# Shaping a nanobody interface on a CBS domain protein

The target is a CBS domain-containing protein from Rhodospirillales, or possibly one domain of it: MLISGVLAYKGHKIYEISPGASLREAASLLLEKNIGAVICSDGSGGIVGILSERDIARAFARMGTDMIALSVADAMSRDVVACAADDHVEEILEIMTETRCRHIPVVKDGEVLGLVSIGDLVKASKRST

The starting binder is a nanobody (VHH) of 124 residues: QVQLQESGGGLVQAGESLRLSCAASGGTSSINTMGWFRQAPGKEREFVASIDRRGTTFYAMDFVKGRFTISRDNSKNTLYLQMNSLKPEDTAVYYCAATSRRYLAIKESKYDYWGQGTQVTVSS

Predicted starting complex, target first:
């Protein structure tokens, strides 16, 4: 199965947030859109990070109530790895394990097409067996 | 041992174009992903673009995507960066990087091999 098939199944919507936004704004976006992660874009439109629910939980675990003062930039993962739409799900699962990335942007022709999670790929892998 | 050598840098006027090249040698059959990074004076090195062996590209910033084009010639083991409509803020040392890993990464620690850099200076 190709990553393009996963995007066709889950949908192609991309949600972004500024690195300067608060973690509360990020958490509200994740809740409103019913998603586990967002792409972090600076004012120039480039990808500078990925912020996940897991990142927010880690910020709270580390800092308690002091996390209220943190921005997206303070909590986001800057270790972004991207994949192609024509990559195989099994190969990307291996890459996710190797890099410890749970969310990977999908690119084609220089454009970001979507964001896939390890859960999305595990679900797609089970359908193929 | 993979070695990377950049060329094509120089001094240009704002609005002009430059094409950077990066020749790879030594064990190049193991290279999968190549990329460009840049470092402006007093700033941290930042990701510009990457391209895998199949030609899949990933750009850090939309405005660089509109003016910069990454490409590679696998038969010559050469990476290119076409830079159009150059601005003074594009002034930096540009570095070629490569990895055997089959992914497009923005973090410099994911790249195993580095060139020495080529200076690009854009005057107003």
């Amino acid at each position: 199965m190709l990553i393009s098939g996963v995007l066709a199944y889950k949908g192609h919507k991309i949600y972004e947030i500024s690195p300067g936004a608060s973690l509360r704004e990020a958490a509200s976006l994740l809740l409103e859109k019913n998603i586990g992660a967002v792409i972090c874009s600076d004012g120039s439109g480039g990808i500078v990070g990925i912020l996940s629910e897991r990142d927010i939980a880690r910020a709270f675990a580390r800092m308690g109530t002091d996390m209220i003062a943190l921005s997206v930039a303070d909590a986001m993962s800057r270790d972004v790895v991207a994949c192609a739409a024509d990559d195989h799900v099994e190969e990307i699962l291996e890459i996710m394990t190797e890099t410890r990335c749970r969310h990977i942007p999908v690119v084609k022709d220089g454009e970001v097409l979507g964001l896939v999670s390890i859960g999305d790929l595990v679900k797609a892998s089970k359908r193929s067996t | 041992q993979v070695q990377l050598q950049e060329s094509g840098g120089g001094l240009v006027q704002a609005g002009e174009s430059l094409r950077l090249s990066c020749a790879a040698s030594g064990g190049t059959s193991s290279i999968n992903t190549m990329g460009w990074f840049r470092q402006a004076p007093g700033k941290e090195r930042e990701f510009v673009a990457s391209i895998d062996r199949r030609g899949t590209t990933f750009y850090a910033m939309d405005f660089v995507k509109g003016r910069f084009t990454i490409s590679r010639d696998n038969s010559k083991n050469t990476l290119y960066l076409q830079m159009n409509s150059l601005k003074p803020e594009d002034t930096a040392v540009y570095y070629c990087a490569a990895t055997s890993r089959r992914y497009l990464a923005i973090k410099e620690s994911k790249y195993d091999y580095w060139g020495q850099g080529t200076q690009v200076t854009v005057s107003s």

The site on the target combines nonpolar residues, including Ile47, Val48, Val80, Val81, Ala82, Ile95 and Val107, with acidic ones, including Asp79, Asp86, Asp87, Glu91 and Glu98. The nanobody meets it with CDR2, CDR3 and a short stretch of framework. Numbering runs sequentially along each chain and follows no antibody scheme.

All structures here are predictions, and changes in binding are computed from them rather than measured. Each step applies one or more mutations to the best design so far and is compared with that design.

## The CDR3 arginines and the CDR2 contact patch

Step 1 makes three mutations in CDR3: Arg101 to Lys, Arg102 to Lys and Leu104 to Val. Arg101 starts in a salt bridge with the target's Glu98, and Arg102 pairs with its Asp87 and Glu91. Leu104 rests against target Ala82, and their backbones share a hydrogen bond.

The combination is computed to be unfavorable and is dropped. Lys101 only grazes Glu98, Lys102 finds no stable partner, and Val104 keeps just the backbone bond. The shorter side chains may lack the necessary reach, even with charge conserved, but the loss cannot be assigned to one mutation.

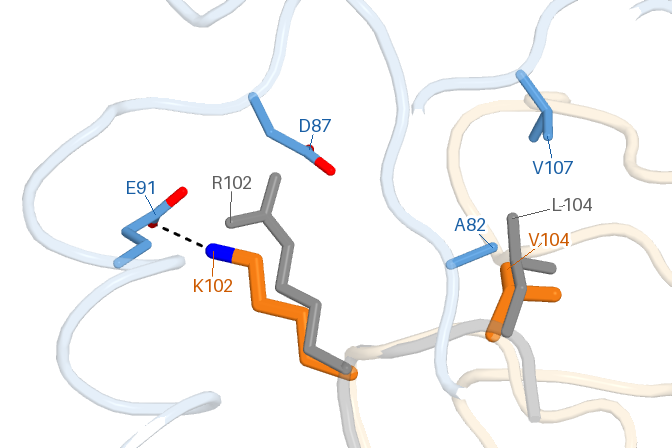
Leu104 to Val and Arg102 to Lys, with old side chains in gray, new ones in orange, and target Ala82, Asp87, Glu91 and Val107 in blue. Throughout, dashed lines are the polar contacts of just the one model drawn; the text follows the consensus of the predictions, so the two can differ.

Step 2 changes Phe58 to Ser in CDR2, where the ring lies against the target's Ile47, Ala82 and Val107. The variant is expected to be a much weaker binder. It cannot be placed reliably on the target, so its contacts are unknown. A small polar side chain probably leaves this nonpolar patch uncovered.

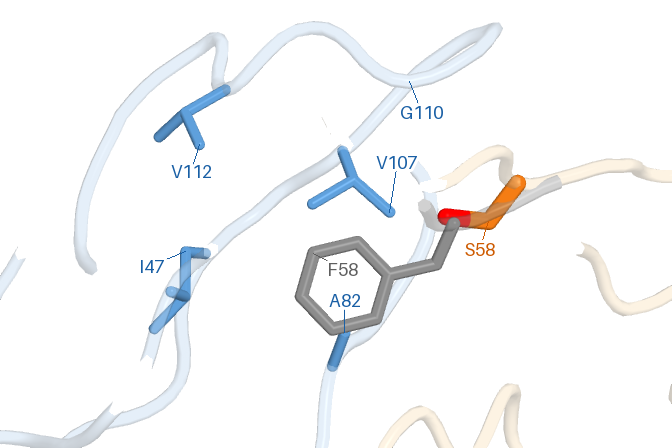
Phe58 to Ser, with target Ile47, Ala82, Val107, Gly110 and Val112.

Step 3 combines Thr57 to Tyr, Phe58 to Asp and Arg101 to His. In the starting design, Thr57 hydrogen-bonds to the backbone of target Gly110, Phe58 covers its nonpolar patch, and Arg101 pairs with target Glu98. This set is computed to be highly unfavorable, and again no trustworthy arrangement emerges. Putting a carboxylate on a nonpolar surface is a plausible cause, though the other two mutations may contribute. The starting design stays in place.

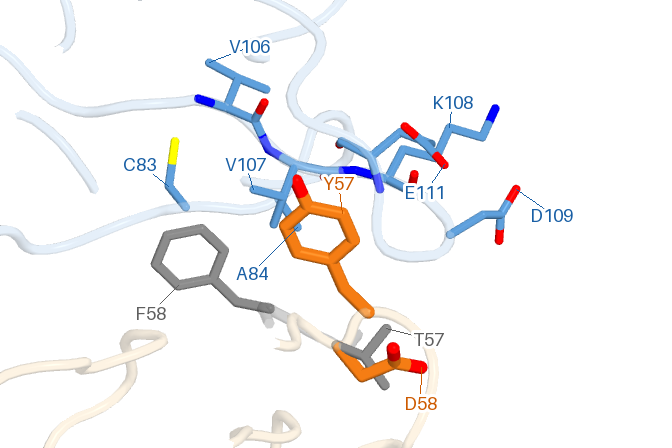
Thr57 to Tyr and Phe58 to Asp, overlaid on the earlier design's pose, near target Ala84, Val107, Asp109 and Glu111.

## Around the target's Asp79 to Ala84 loop

Step 4 changes Ile106 to Met in CDR3. The isoleucine touches target Val80, and a hydrogen bond joins their backbones. The mutation is computed to be favorable and is carried forward.

Met106 keeps both interactions and also reaches the target's Ile47 and Val48. Its longer, unbranched side chain seems to fill nonpolar space that isoleucine leaves open. This apparently outweighs the loss of a backbone hydrogen bond between binder Ala60 and target Ile47.

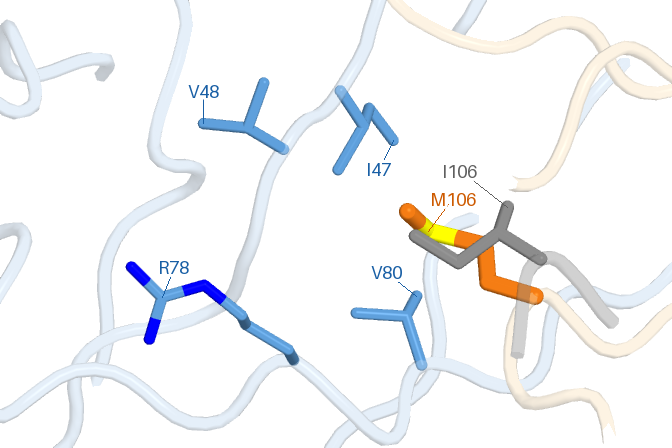
Ile106 to Met, with target Ile47, Val48, Arg78 and Val80.

Step 5 changes Met106 to Gln, replacing the side chain that now sits against target Ile47, Val48 and Val80. A much weaker binder is expected, so methionine stays. Gln106 retains the Val80 interactions and hydrogen-bonds to the backbone of Ile47, but it no longer packs against Ile47 or Val48. The two side chains are similar in length, which suggests that this position needs nonpolar character as well as reach.

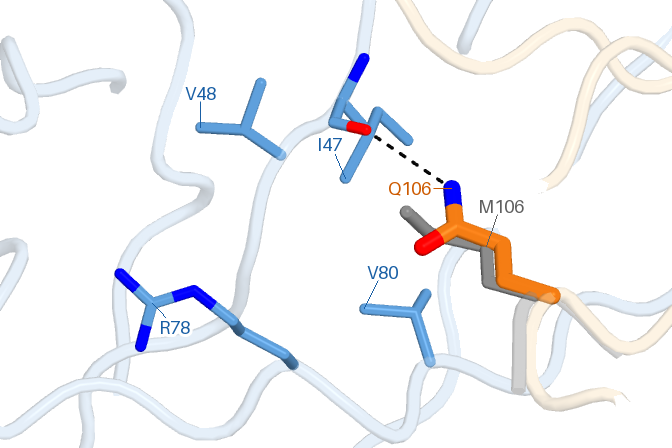
Met106 to Gln, with target Ile47, Val48, Arg78 and Val80.

Step 6 changes Lys110 to Arg, also in CDR3. The lysine forms a salt bridge with target Asp79 and leans on target Thr99. The variant is expected to be a stronger binder and becomes the best design so far. Arg110 preserves both contacts and adds a hydrogen bond to the Thr99 backbone. Its broad guanidinium group has several donors, which likely helps it serve two partners at once.

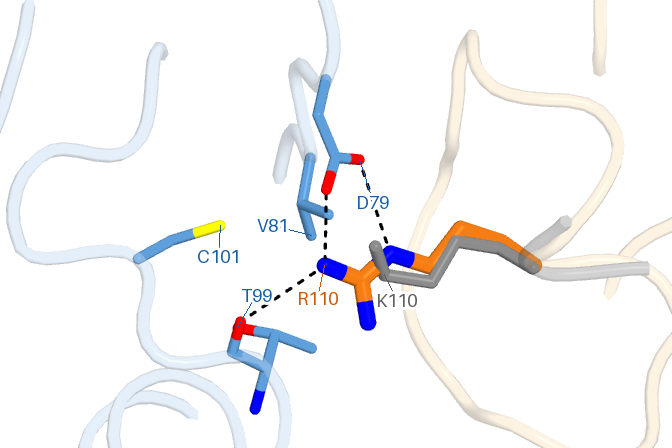
Lys110 to Arg, with target Asp79, Val81, Thr99 and Cys101.

Step 7 changes Asp52 to Asn, at a CDR2 position with no lasting contact with the target. The mutation is computed to be about neutral and is not kept. Asn52 is equally unengaged, so removing this negative charge seems to matter little, despite the acidic site.

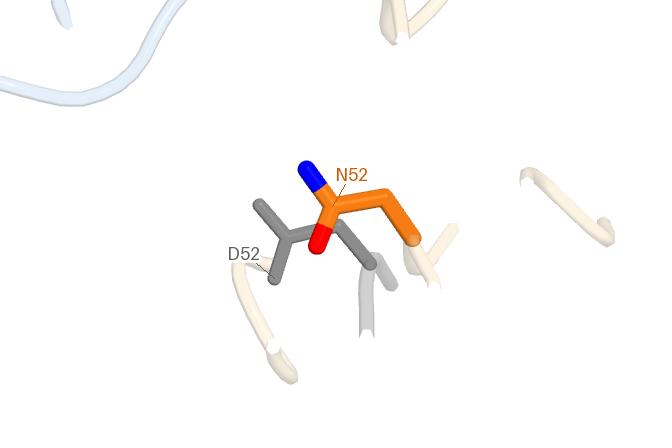
Asp52 to Asn, with no target residue near enough to be drawn.

Step 8 changes Ala105 to Ile in CDR3, where the alanine just brushes the target's Val80 and Val81. The result is computed to be unfavorable, and alanine remains. Ile105 makes only a glancing contact with Val80, while binder Met61 loses its packing against target Ser41, Asp42 and Val48. The added bulk may shift the nanobody without finding a pocket to fill.

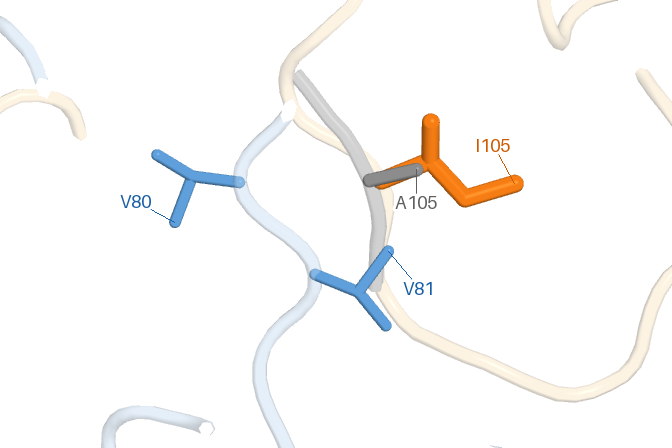
Ala105 to Ile, with target Val80 and Val81.

Step 9 changes Arg110 to Asn. The arginine links target Asp79 with target Thr99. This variant is expected to be a far weaker binder, and arginine is retained.

Asn110 scarcely reaches the target's Val81 and Thr99 and makes no salt bridge. Binder Tyr103 also loses target Thr99, and binder Met106 loses target Val48. The binder's Lys107 takes over the pairing with Asp79, but this does not rescue the design. Position 110 probably contributes through length as well as charge.

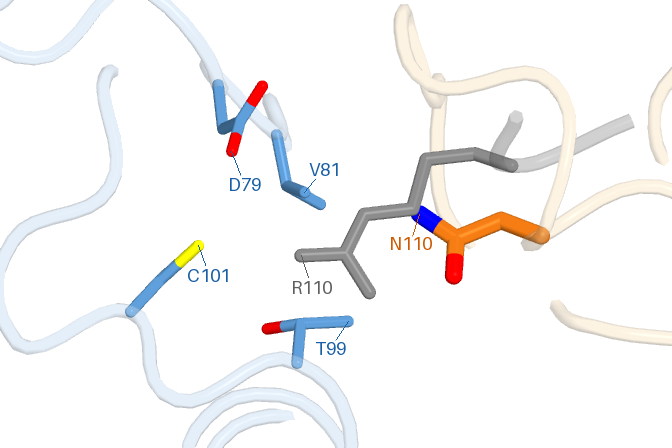
Arg110 to Asn, with target Asp79, Val81, Thr99 and Cys101.

## CDR2 beside the target's Val107 to Gly110 segment

Step 10 brings together Thr33 to Val in CDR1 with Asp52 to Asn and Thr57 to Pro in CDR2. Of the old residues, only Thr57 has a steady target contact, its hydrogen bond to the Gly110 backbone. The trio is computed to be favorable, and all three mutations are carried forward.

Pro57 settles against target Asp109, Asn52 lightly touches target Ala84, and Val33 has no steady contact. Binder Arg110 gains packing against target Val81 but gives up its hydrogen bond to Thr99. Binder Phe58 loses a contact with target Val80, and binder Arg101 loses its salt bridge.

These mixed changes do not clearly explain the gain. Proline may stiffen CDR2 in a useful shape, but it is never tested alone, and Asn52 by itself makes little difference in step 7.

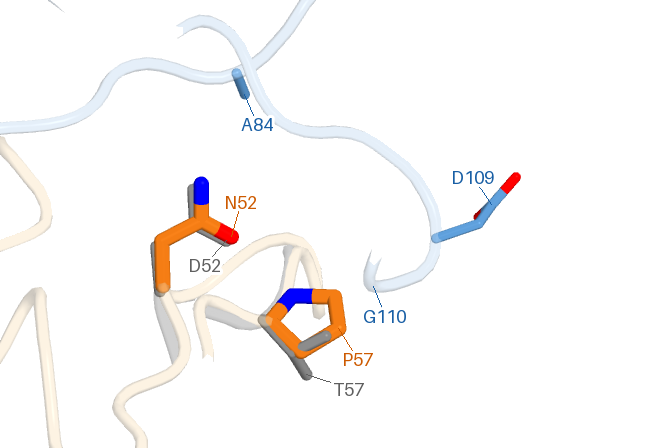
Thr57 to Pro and Asp52 to Asn, with target Ala84, Asp109 and Gly110.

Step 11 changes Phe58 to Leu. At this point the ring contacts the target's Ala82 and Val107. Binding is expected to be about the same, and phenylalanine stays.

Leu58 packs only against Ala82. Binder Arg54 and Arg102 gain contacts with target Asp86 and Glu91, respectively, while binder Met106 loses target Val48. Set beside the serine result, this suggests that nonpolar bulk matters more here than aromaticity.

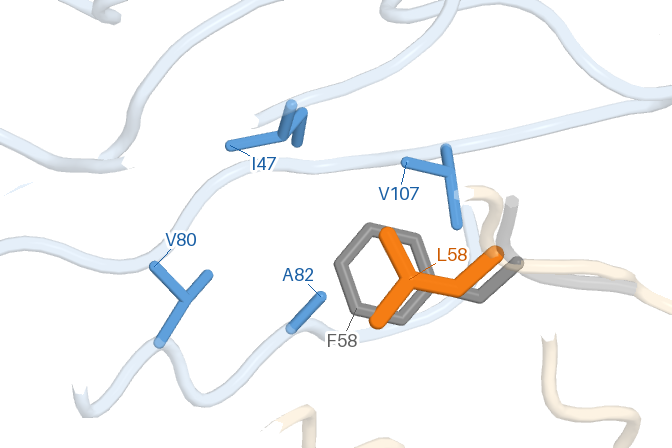
Phe58 to Leu, with target Ile47, Val80, Ala82 and Val107.

## The target's helix and neighboring loop

Step 12 changes Tyr103 to Asn in CDR3. The tyrosine spans the target's Val81 and its helix residues Ile95 and Thr99. The mutation is computed to be strongly unfavorable and is discarded.

Asn103 still touches Val81 and Ile95 but misses Thr99. Binder Pro57 loses target Asp109, although binder Arg110 regains its bond to the Thr99 backbone. A small amide is probably a poor substitute for a broad ring on this largely nonpolar surface.

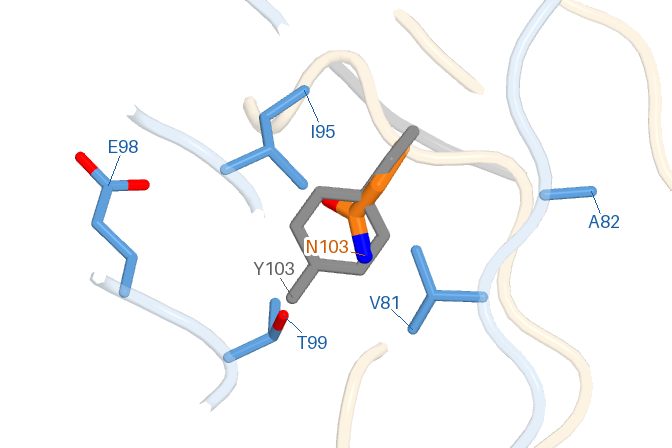
Tyr103 to Asn, with target Val81, Ala82, Ile95, Glu98 and Thr99.

Step 13 combines Arg54 to Gln, Phe58 to Tyr and Arg110 to Met. Arg54 forms salt bridges with target Asp86 and Asp87, and Phe58 covers target Ala82 and Val107. Arg110 pairs with the target's Asp79 while lying against its Val81 and Thr99.

A far weaker binder is expected, and none of the three is kept. The prediction gives no dependable placement from which to read contacts. Removing two positive partners from an acidic site is a likely cause. The extra hydroxyl at position 58 could also cost something, but its effect cannot be separated.

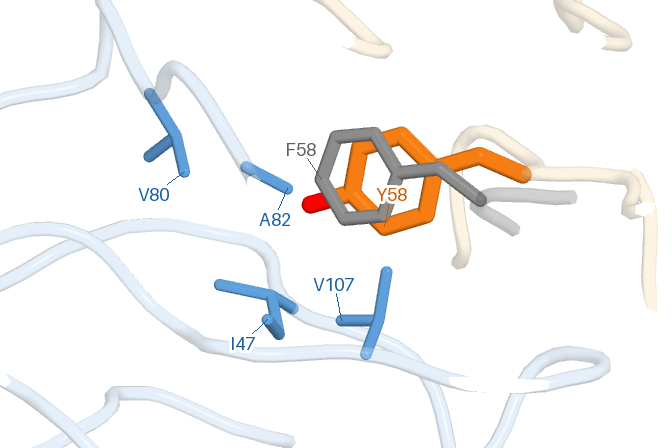
Phe58 to Tyr, with target Ile47, Val80, Ala82 and Val107.

Step 14 makes the mutations Arg54 to Glu, Tyr59 to Asn and Tyr103 to Gln. Beforehand, Arg54 pairs with target Asp86 and Asp87, Tyr59 rests on target Gly110, and Tyr103 covers target Val81, Ile95 and Thr99. Together they are computed to be highly unfavorable and are set aside.

Glu54 has no steady partner, and Asn59 only skims target Gly46 and Ile47. Gln103 contacts the target's Val81, Ile92 and Ile95 and hydrogen-bonds to its Glu91. Elsewhere, binder Arg102 gains a salt bridge with target Asp87, while binder Thr56 and Leu104 lose packing against target Ala84 and Ala82, respectively. Charge repulsion at position 54 and the removal of two rings could each contribute.

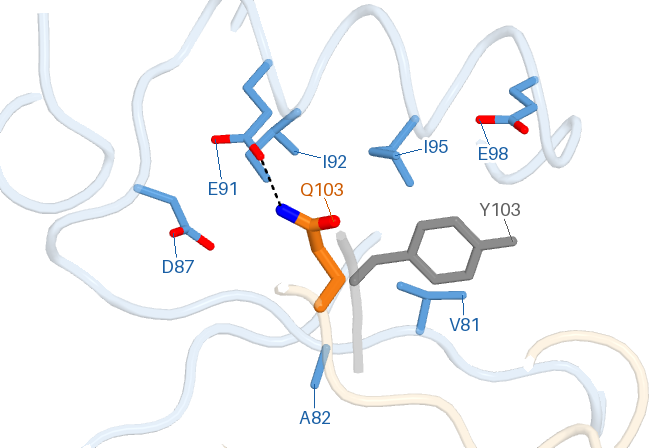
Tyr103 to Gln, with target residues including Val81, Glu91, Ile92 and Ile95.

Step 15 applies Ala105 to Ile again, now with the step 10 mutations present. The alanine still only brushes target Val80 and Val81. The variant is expected to be a weaker binder and is not kept. Ile105 merely grazes Val80, binder Phe58 gains contact with that same valine, and binder Pro57 loses target Asp109. The same outcome in two backgrounds suggests that this position accommodates a bulky, branched side chain poorly.

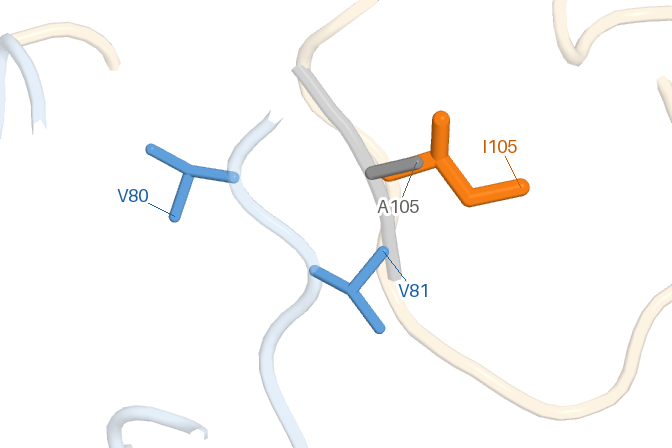
Ala105 to Ile, shown beside target Val80 and Val81.

## The interface as a whole

The best design overall carries Thr33 to Val, Asp52 to Asn, Thr57 to Pro, Ile106 to Met and Lys110 to Arg. It is expected to be a much stronger binder than the starting nanobody, and its interface is predicted with confidence.

Its sequence is: QVQLQESGGGLVQAGESLRLSCAASGGTSSINVMGWFRQAPGKEREFVASINRRGTPFYAMDFVKGRFTISRDNSKNTLYLQMNSLKPEDTAVYYCAATSRRYLAMKESRYDYWGQGTQVTVSS

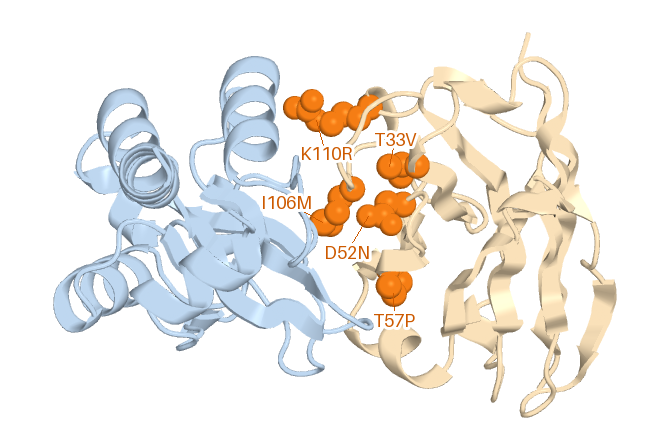
The whole final complex, with the target in pale blue, the binder in pale orange, and side chains that differ from the start as orange spheres.

The predictions favor a binder that covers the target's nonpolar patches with sizable side chains. Methionine at binder position 106 reaches target Val48 and Val80, and tyrosine at 103 spans target Val81, Ile95 and Thr99. Position 58 needs nonpolar bulk against target Ala82, with phenylalanine and leucine serving about equally. Alongside this packing, the backbones of binder Leu104 and Met106 hydrogen-bond to those of target Ala82 and Val80.

The predictions also favor long, positive side chains facing the target's acids. The clearest case is arginine at binder position 110, opposite target Asp79. Binder Arg54, opposite target Asp86 and Asp87, looks worth keeping, though it is only ever replaced alongside other mutations. Likewise, the binder's Val33, Asn52 and Pro57 are supported only as a group.

The changes to avoid, by these predictions, are small polar residues at binder positions 58, 103 and 110, a polar amide at 106, and isoleucine's bulk at 105. With less certainty, they also argue against removing or reversing the charge at 54, and against shortening the side chains at 101, 102 and 104 together.